Editing an antibody against a bacterial DUF5655 protein

How can an antibody hold a surface where carboxylates sit beside nonpolar side chains and exposed backbone? Charged groups give up water reluctantly and need polar partners in return, while nonpolar groups need close packing. This site on a bacterial DUF5655 domain-containing protein poses both problems. All structures and binding outcomes here come from computational prediction, not measurement.

The target sequence is MELILEEESISANSMKNCHKIMLDIFGDDVRLVKYWGPVQMNVFYLEYHYSPCDYKIILECERGFIVIKVQNTDGDVFRPSMLFPEAKHFHYAAVEKDVLQLTELTRKAIKENLIIFEPA

The starting antibody Fv is VH: QVQLQQSGADLVRPGASVKLSCTASGFSVNEQSVHWVKQRPEQGLEWIGRILAGLGSAKYAPKFQDKATLTADTSSNTAYLQLSSLTSEDTAVYYCGRLSYRDSWGQGTTLTVSS VL: DIVMTQSQKLMSTSVGDRVSITCKASQIIRIDLAWYQQKPGQSPKPLIYLASRRHTGVPDRFTGSGSGTDFTLTINNVQSDDLADYFCLQQNDQPRTFGAGTKLELK

This is the structural model for those sequences.
């Protein structure tokens, strides 16, 4: 699915940049399957199918701060902050290096088989 | 409350095929996997595979790759296990379930393959 | 495939005893191990997930421990209701694989 946003705004640009980084980092392994927003207070989310393991990778933005979650096919959850100290501070959707860092930590956890999924 | 209601016992002849059902309540088969497990008294429990209907994704243990077919019907919230070319080795109890930490299992379906 | 070995097929015990049931993986599975209880004619009942976490409603006399390849289910103060088959399941790799089970019976 393509990301199609009708508005031009700082939030819309942040959302587009998050999506671009997700595609750049994960390549053909991910496909956008669902999205919502942006709405006021810089709120949006992007949901991807990670085909090698059938994971959902969900990027949520709340008031400009992003969180990434990985869900397995049983609904169990991983967030990079569960494993990496550098993921435990706030990351801004508008700051490219923040989005890149969180996305790269997520990819690292998957590729290096570091994930222990927790109950949702 | 999660529940999985399985189809009733079946008696079939060798060489036939059978389709066992597993109707879920308390969760959607479109959002969470349904797993299938075979149990024989002397051979224990064997994982057959799992299906996630929302992705159209089924995965199988290698020994069941050519024996089992997993499907689902989202409108009825039901998962199916089809077993083909039945032999006496397929006589077993078959469970469906969620194998994650909070999961429950269906009551099991006894399949008897007899000439 | 990861082979899960439960070296004891049968264990005899008495009410009030402490029993330890072991499960060994043929390769490292970290803590992705579950324990199940099964009584004749019934579906398996989940006891432990992630090696050491009890499912809701499981009495605290059931404890799980271990990581890597060596795992233990300990039952303290065995009750007559605890007489059943116990088996482990690794969820680290596909295919997911079960131990052959350990039957707990009265002396």

Numbering is sequential along each chain. Antibody residues are marked VH or VL, and unmarked residues belong to the target. Each variant is compared with the reference, the best design up to that point.

Initially, VH meets the target's strand residues His49, Asp54 and Asp76 and its loop residues Thr73 and Asp74. VL and VH CDR-H3 cover the loop from Asn113 to Ala120.

What happens with VH Gln32Glu and VH Tyr101Gln? VH Gln32, in CDR-H1, grazes Thr73 and Asp74, while VH Tyr101, in CDR-H3, packs against Asp76 and Pro119 and hydrogen-bonds to the Ala120 backbone. The variant underperforms in silico and has no reliable pose. A new carboxylate near Asp74 may be repelled, though either edit could be responsible.

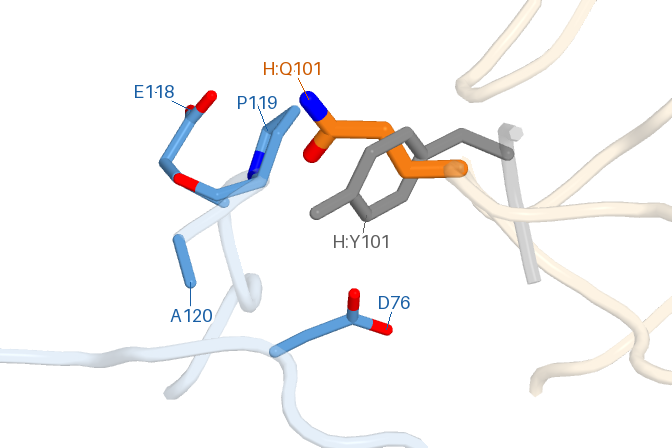
VH Tyr101Gln is overlaid on the earlier pose near Asp76, Glu118, Pro119 and Ala120, with the old side chain gray, the new one orange and target residues blue. Dashes in these pictures mark polar contacts in a single prediction; the text counts only contacts that most of the models share.

How do VH Ser33Asn and VH Arg50Tyr fare? VH Ser33, in CDR-H1, makes backbone and side-chain hydrogen bonds with Thr73, and VH Arg50, in CDR-H2, forms a salt bridge with Asp54. The pair ranks lower. Its placement is uncertain, but tyrosine cannot supply the lost charge, and asparagine may fit Thr73 less well.

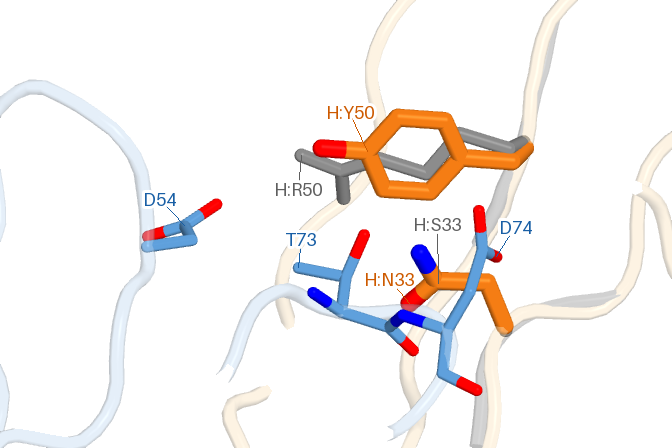
VH Ser33Asn and VH Arg50Tyr are overlaid on the earlier pose near Asp54, Thr73 and Asp74.

What about VH Ser33Ala with VH Ser100Leu? The first serine holds Thr73, and the second, in CDR-H3, lies against Asp74 and hydrogen-bonds to Asp76. This variant is predicted to bind worse, with no dependable pose. Both hydroxyls disappear, and leucine may crowd the aspartates without replacing their water.

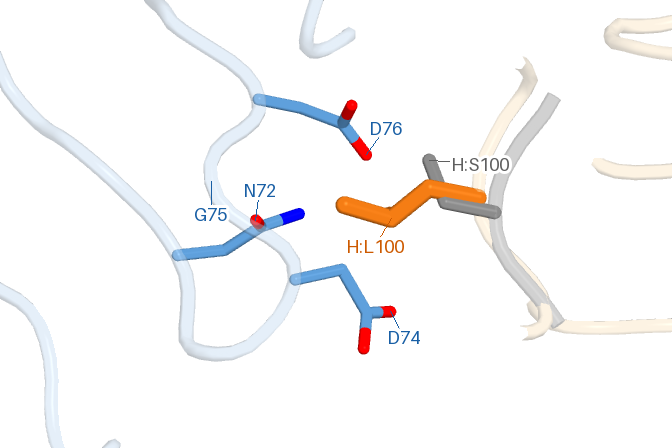
VH Ser100Leu is overlaid on the earlier pose near Asn72, Asp74, Gly75 and Asp76.

What comes of VH Ser33Gly and VL Arg30Leu? The serine bonds to Thr73, while VL Arg30, in CDR-L1, hydrogen-bonds to the backbone of Asn113 and Ile115. The result is a poorer predicted binder that cannot be placed confidently. Neither replacement has a side chain able to donate hydrogen bonds, so two attachment points may weaken together.

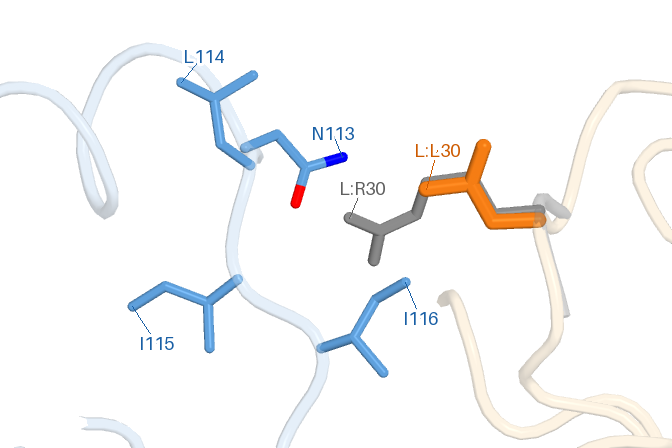
VL Arg30Leu is overlaid on the earlier pose beside Asn113 through Ile116.

What does VH Tyr101Asn do alone? The tyrosine rests on Asp76 and Pro119 and bonds to the Ala120 backbone. The variant outperforms the reference in silico and replaces it. VH Asn101 keeps that packing, bonds to Asp76 through its own backbone and reaches the Phe117 backbone, while VH Ser33 loses some packing on Thr73. The compact amide probably lets CDR-H3 settle against both target segments.

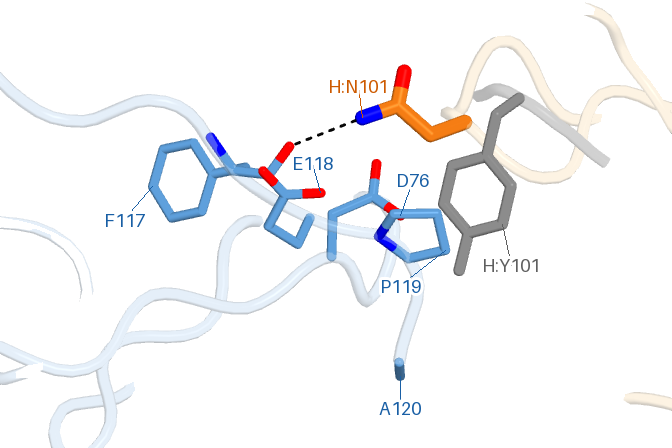
VH Tyr101Asn is shown with Asp76 and Phe117 through Ala120.

How about VH Arg102Asn with VL Asp32Asn? VH Arg102, in CDR-H3, packs against Pro119, and VL Asp32, in CDR-L1, has no lasting target contact. The pair ranks higher and becomes the reference. VH Asn102 only brushes Asp76, Pro119 and Ala120, and VL Asn32 stays out of contact, but VH Asn101 gains another hydrogen bond to Asp76. A shorter neighbour may free that residue, or removing an acid may ease repulsion; the edits' shares are unknown.

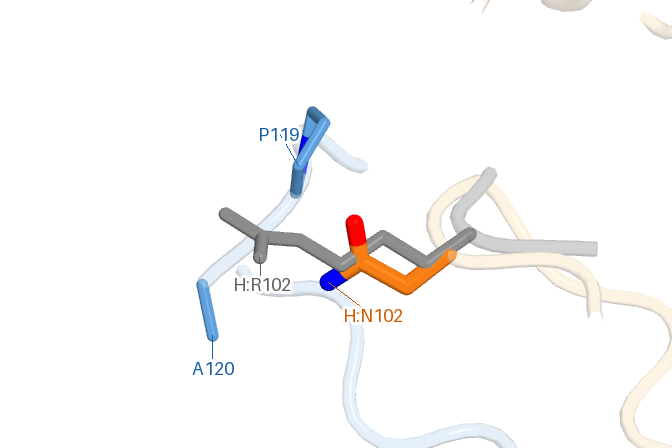
VH Arg102Asn is shown with Pro119 and Ala120.

What follows from VH Asp103Asn and VL Asn92Phe? These positions, in CDR-H3 and CDR-L3, make no consistent target contact. The combination is predicted to be deleterious. VH Asn103 remains apart and VL Phe92 skims Asn113, while VL Arg30 adds contacts with Leu114 and Ile116, and VH Ser33 packs against Thr73 again. These gains do not explain the decline.

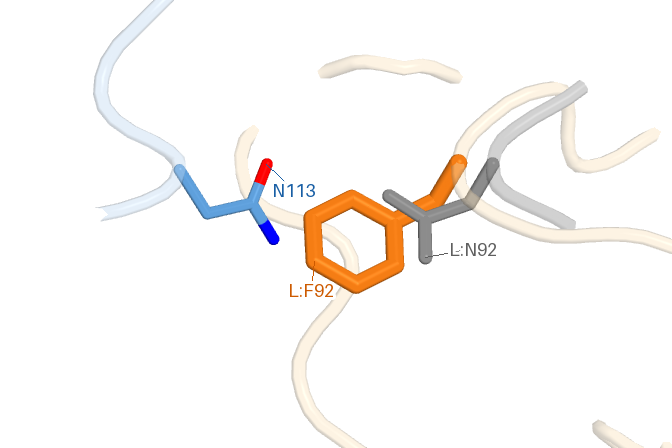
VL Asn92Phe is shown with Asn113.

And if VL Asn92Phe accompanies VH Ser100Gly? The asparagine is out of contact, and the serine now simply lies against Asp74. This variant ranks far lower, with no trustworthy pose. Glycine could loosen CDR-H3, or the aromatic ring could be poorly accommodated, as it appears in both this variant and the previous one.

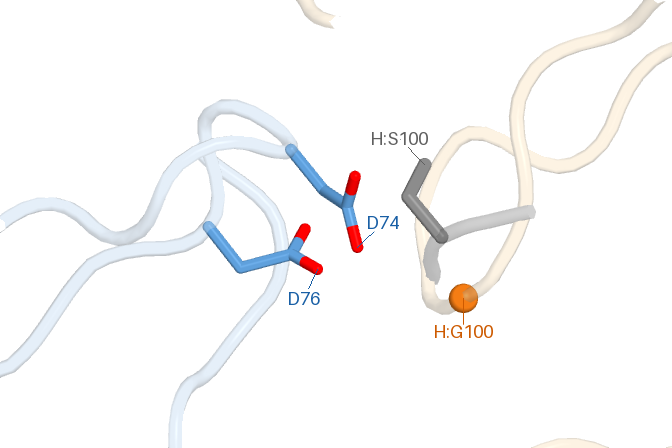
VH Ser100Gly is overlaid on the earlier pose near Asp74 and Asp76.

Where do VH Gln32Arg and VL Ile31Ala lead? The glutamine packs against Asp74 and Gly75, and the isoleucine, in CDR-L1, against Ile116. The variant is predicted to bind much worse. VH Arg32 touches Gly75 without forming a salt bridge, and VL Ala31 hardly reaches Ile116. VH Ser33 gains contacts with Thr73 and VH Arg98 bonds to the Asp74 backbone, but VH Asn101 loses a bond to Asp76. Lost nonpolar packing and a disturbed CDR-H3 plausibly outweigh the gains.

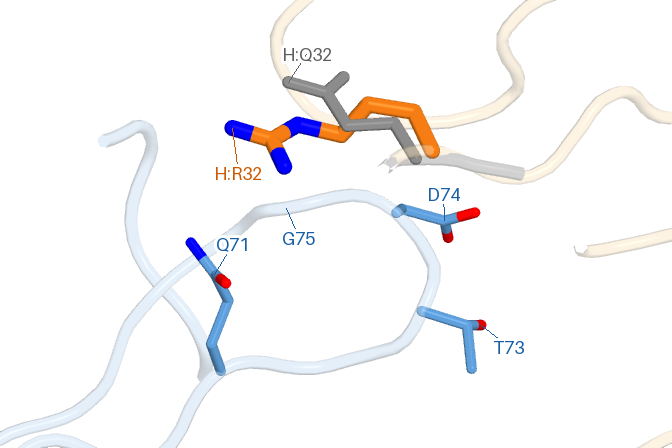
VH Gln32Arg is shown with Gln71, Thr73, Asp74 and Gly75.

What is the effect of VH Gln32Glu with VL His55Tyr? The glutamine sits against Asp74 and Gly75, whereas the histidine, in CDR-L2, has no regular target contact. The pair underperforms heavily in silico and yields no clear pose. Repulsion from Asp74 would fit both variants containing VH Glu32, although neither isolates it.

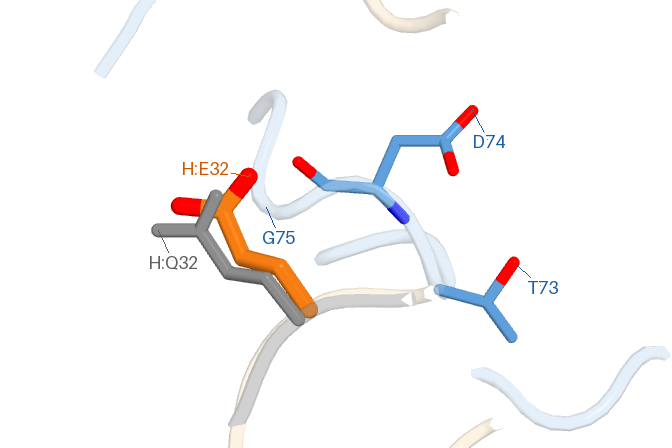
VH Gln32Glu is overlaid on the earlier pose near Thr73, Asp74 and Gly75.

Does VH Leu55Met change anything? This CDR-H2 leucine packs against His49 and Asp54. The edit is predicted to be neutral, and the reference stays. Methionine touches the same two residues, suggesting that either medium-sized nonpolar side chain can cover this patch.

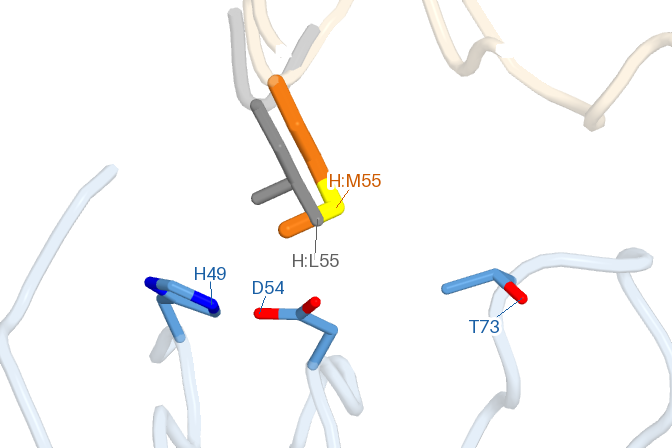
VH Leu55Met is shown with His49, Asp54 and Thr73.

How does VH Ser33Tyr do alongside VL Arg53Thr? The serine hydrogen-bonds to the Thr73 backbone, and VL Arg53, in CDR-L2, pairs with Glu118. The variant is a much poorer predicted binder, with its position unresolved. Threonine cannot preserve the salt bridge, and tyrosine may be too bulky where the two backbones meet.

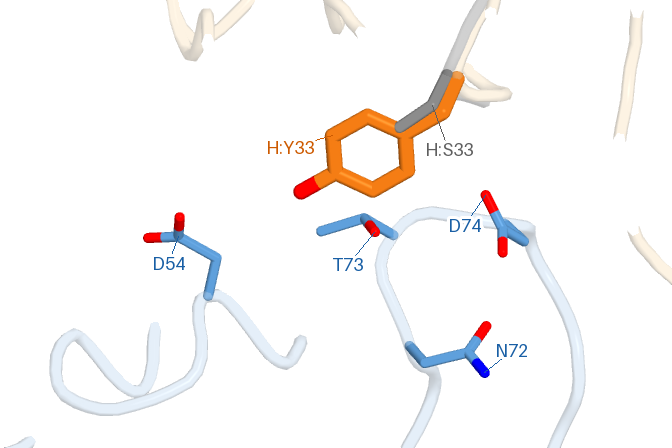
VH Ser33Tyr is overlaid on the earlier pose near Asp54, Asn72, Thr73 and Asp74.

What do VH Asn101Tyr and VL Arg30Asn bring? VH Asn101 bonds to Asp76 and the Phe117 backbone and packs against Pro119, while VL Arg30 holds the backbone of Asn113 and Ile115. The variant ranks far lower and lacks a convincing pose. Restoring tyrosine undoes an edit that was favorable alone, and asparagine may be too short to stand in for the arginine.

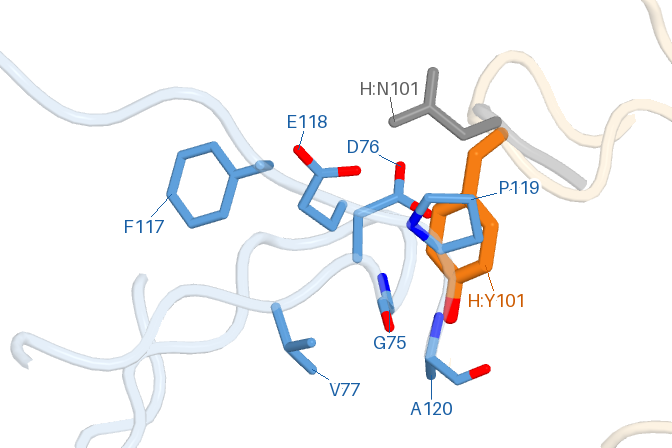
VH Asn101Tyr is overlaid on the earlier pose near Gly75 through Val77 and Phe117 through Ala120.

What happens when VH Ser100Gly joins VH Asp103Asn? The serine lies against Asp74, and the aspartate has no stable target contact. The pair is predicted to bind better and becomes the reference. VH Gly100 only grazes Asp74 and Asp76, VH Asn103 stays apart, VH Gln32 leaves Gly75, and VH Asn101 loses one bond to Asp76. Contacts therefore do not explain the gain, which may reflect loop flexibility or reduced negative charge. Each edit previously ranked lower alongside VL Asn92Phe, which casts suspicion on the phenylalanine.

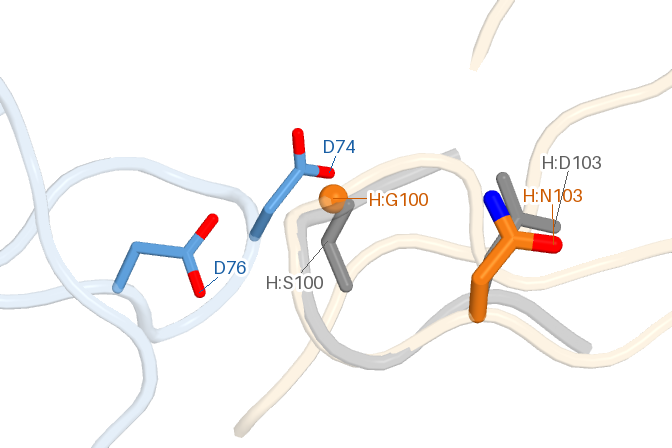
VH Ser100Gly and VH Asp103Asn are shown with Asp74 and Asp76.

Which design is best overall? This last variant carries VH Ser100Gly, Tyr101Asn, Arg102Asn and Asp103Asn, plus VL Asp32Asn. It ranks far higher than the start, and its predicted interface is moderately confident.

Its sequence is VH: QVQLQQSGADLVRPGASVKLSCTASGFSVNEQSVHWVKQRPEQGLEWIGRILAGLGSAKYAPKFQDKATLTADTSSNTAYLQLSSLTSEDTAVYYCGRLGNNNSWGQGTTLTVSS VL: DIVMTQSQKLMSTSVGDRVSITCKASQIIRINLAWYQQKPGQSPKPLIYLASRRHTGVPDRFTGSGSGTDFTLTINNVQSDDLADYFCLQQNDQPRTFGAGTKLELK

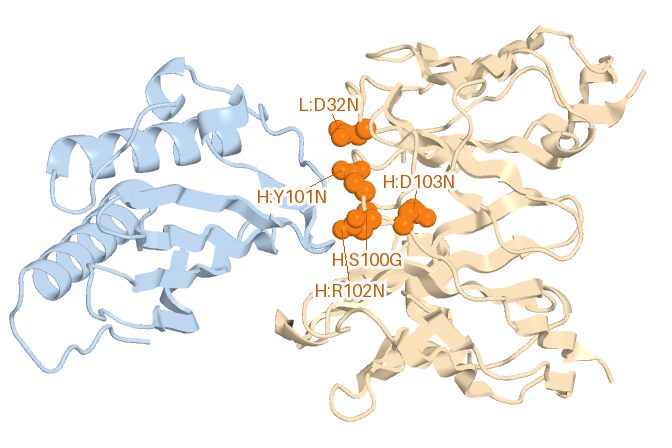
The final complex shows the target in pale blue, the antibody in pale orange and side chains differing from the start as orange spheres.

What does this target want from a binder? The predictions favor designs that pair its acids with arginines: VH Arg50 with Asp54, VL Arg96 with Asp74 and VL Arg53 with Glu118. VH His35 also hydrogen-bonds to Asp74. Target backbone is met by small VH Ser33 at Thr73, long VL Arg30 at Asn113 and Ile115, and VH Asn101, which links Phe117 to Asp76 and is the only edit predicted to help by itself. The favored CDR-H3 has small, uncharged residues at VH 100 to 103.

Nonpolar cover comes from VL Ile31 and VL Leu50 on Ile116, VL Tyr49 on Pro119, VH Leu52 on Thr73, and leucine or methionine at VH 55. The predictions argue against either charge at VH 32, replacing VH Ser33, bulk at VH 100 or VL 92, shrinking VL Ile31, and removing the arginines at VH 50, VL 30 or VL 53. These cautions all come from paired edits, so each remains an inference.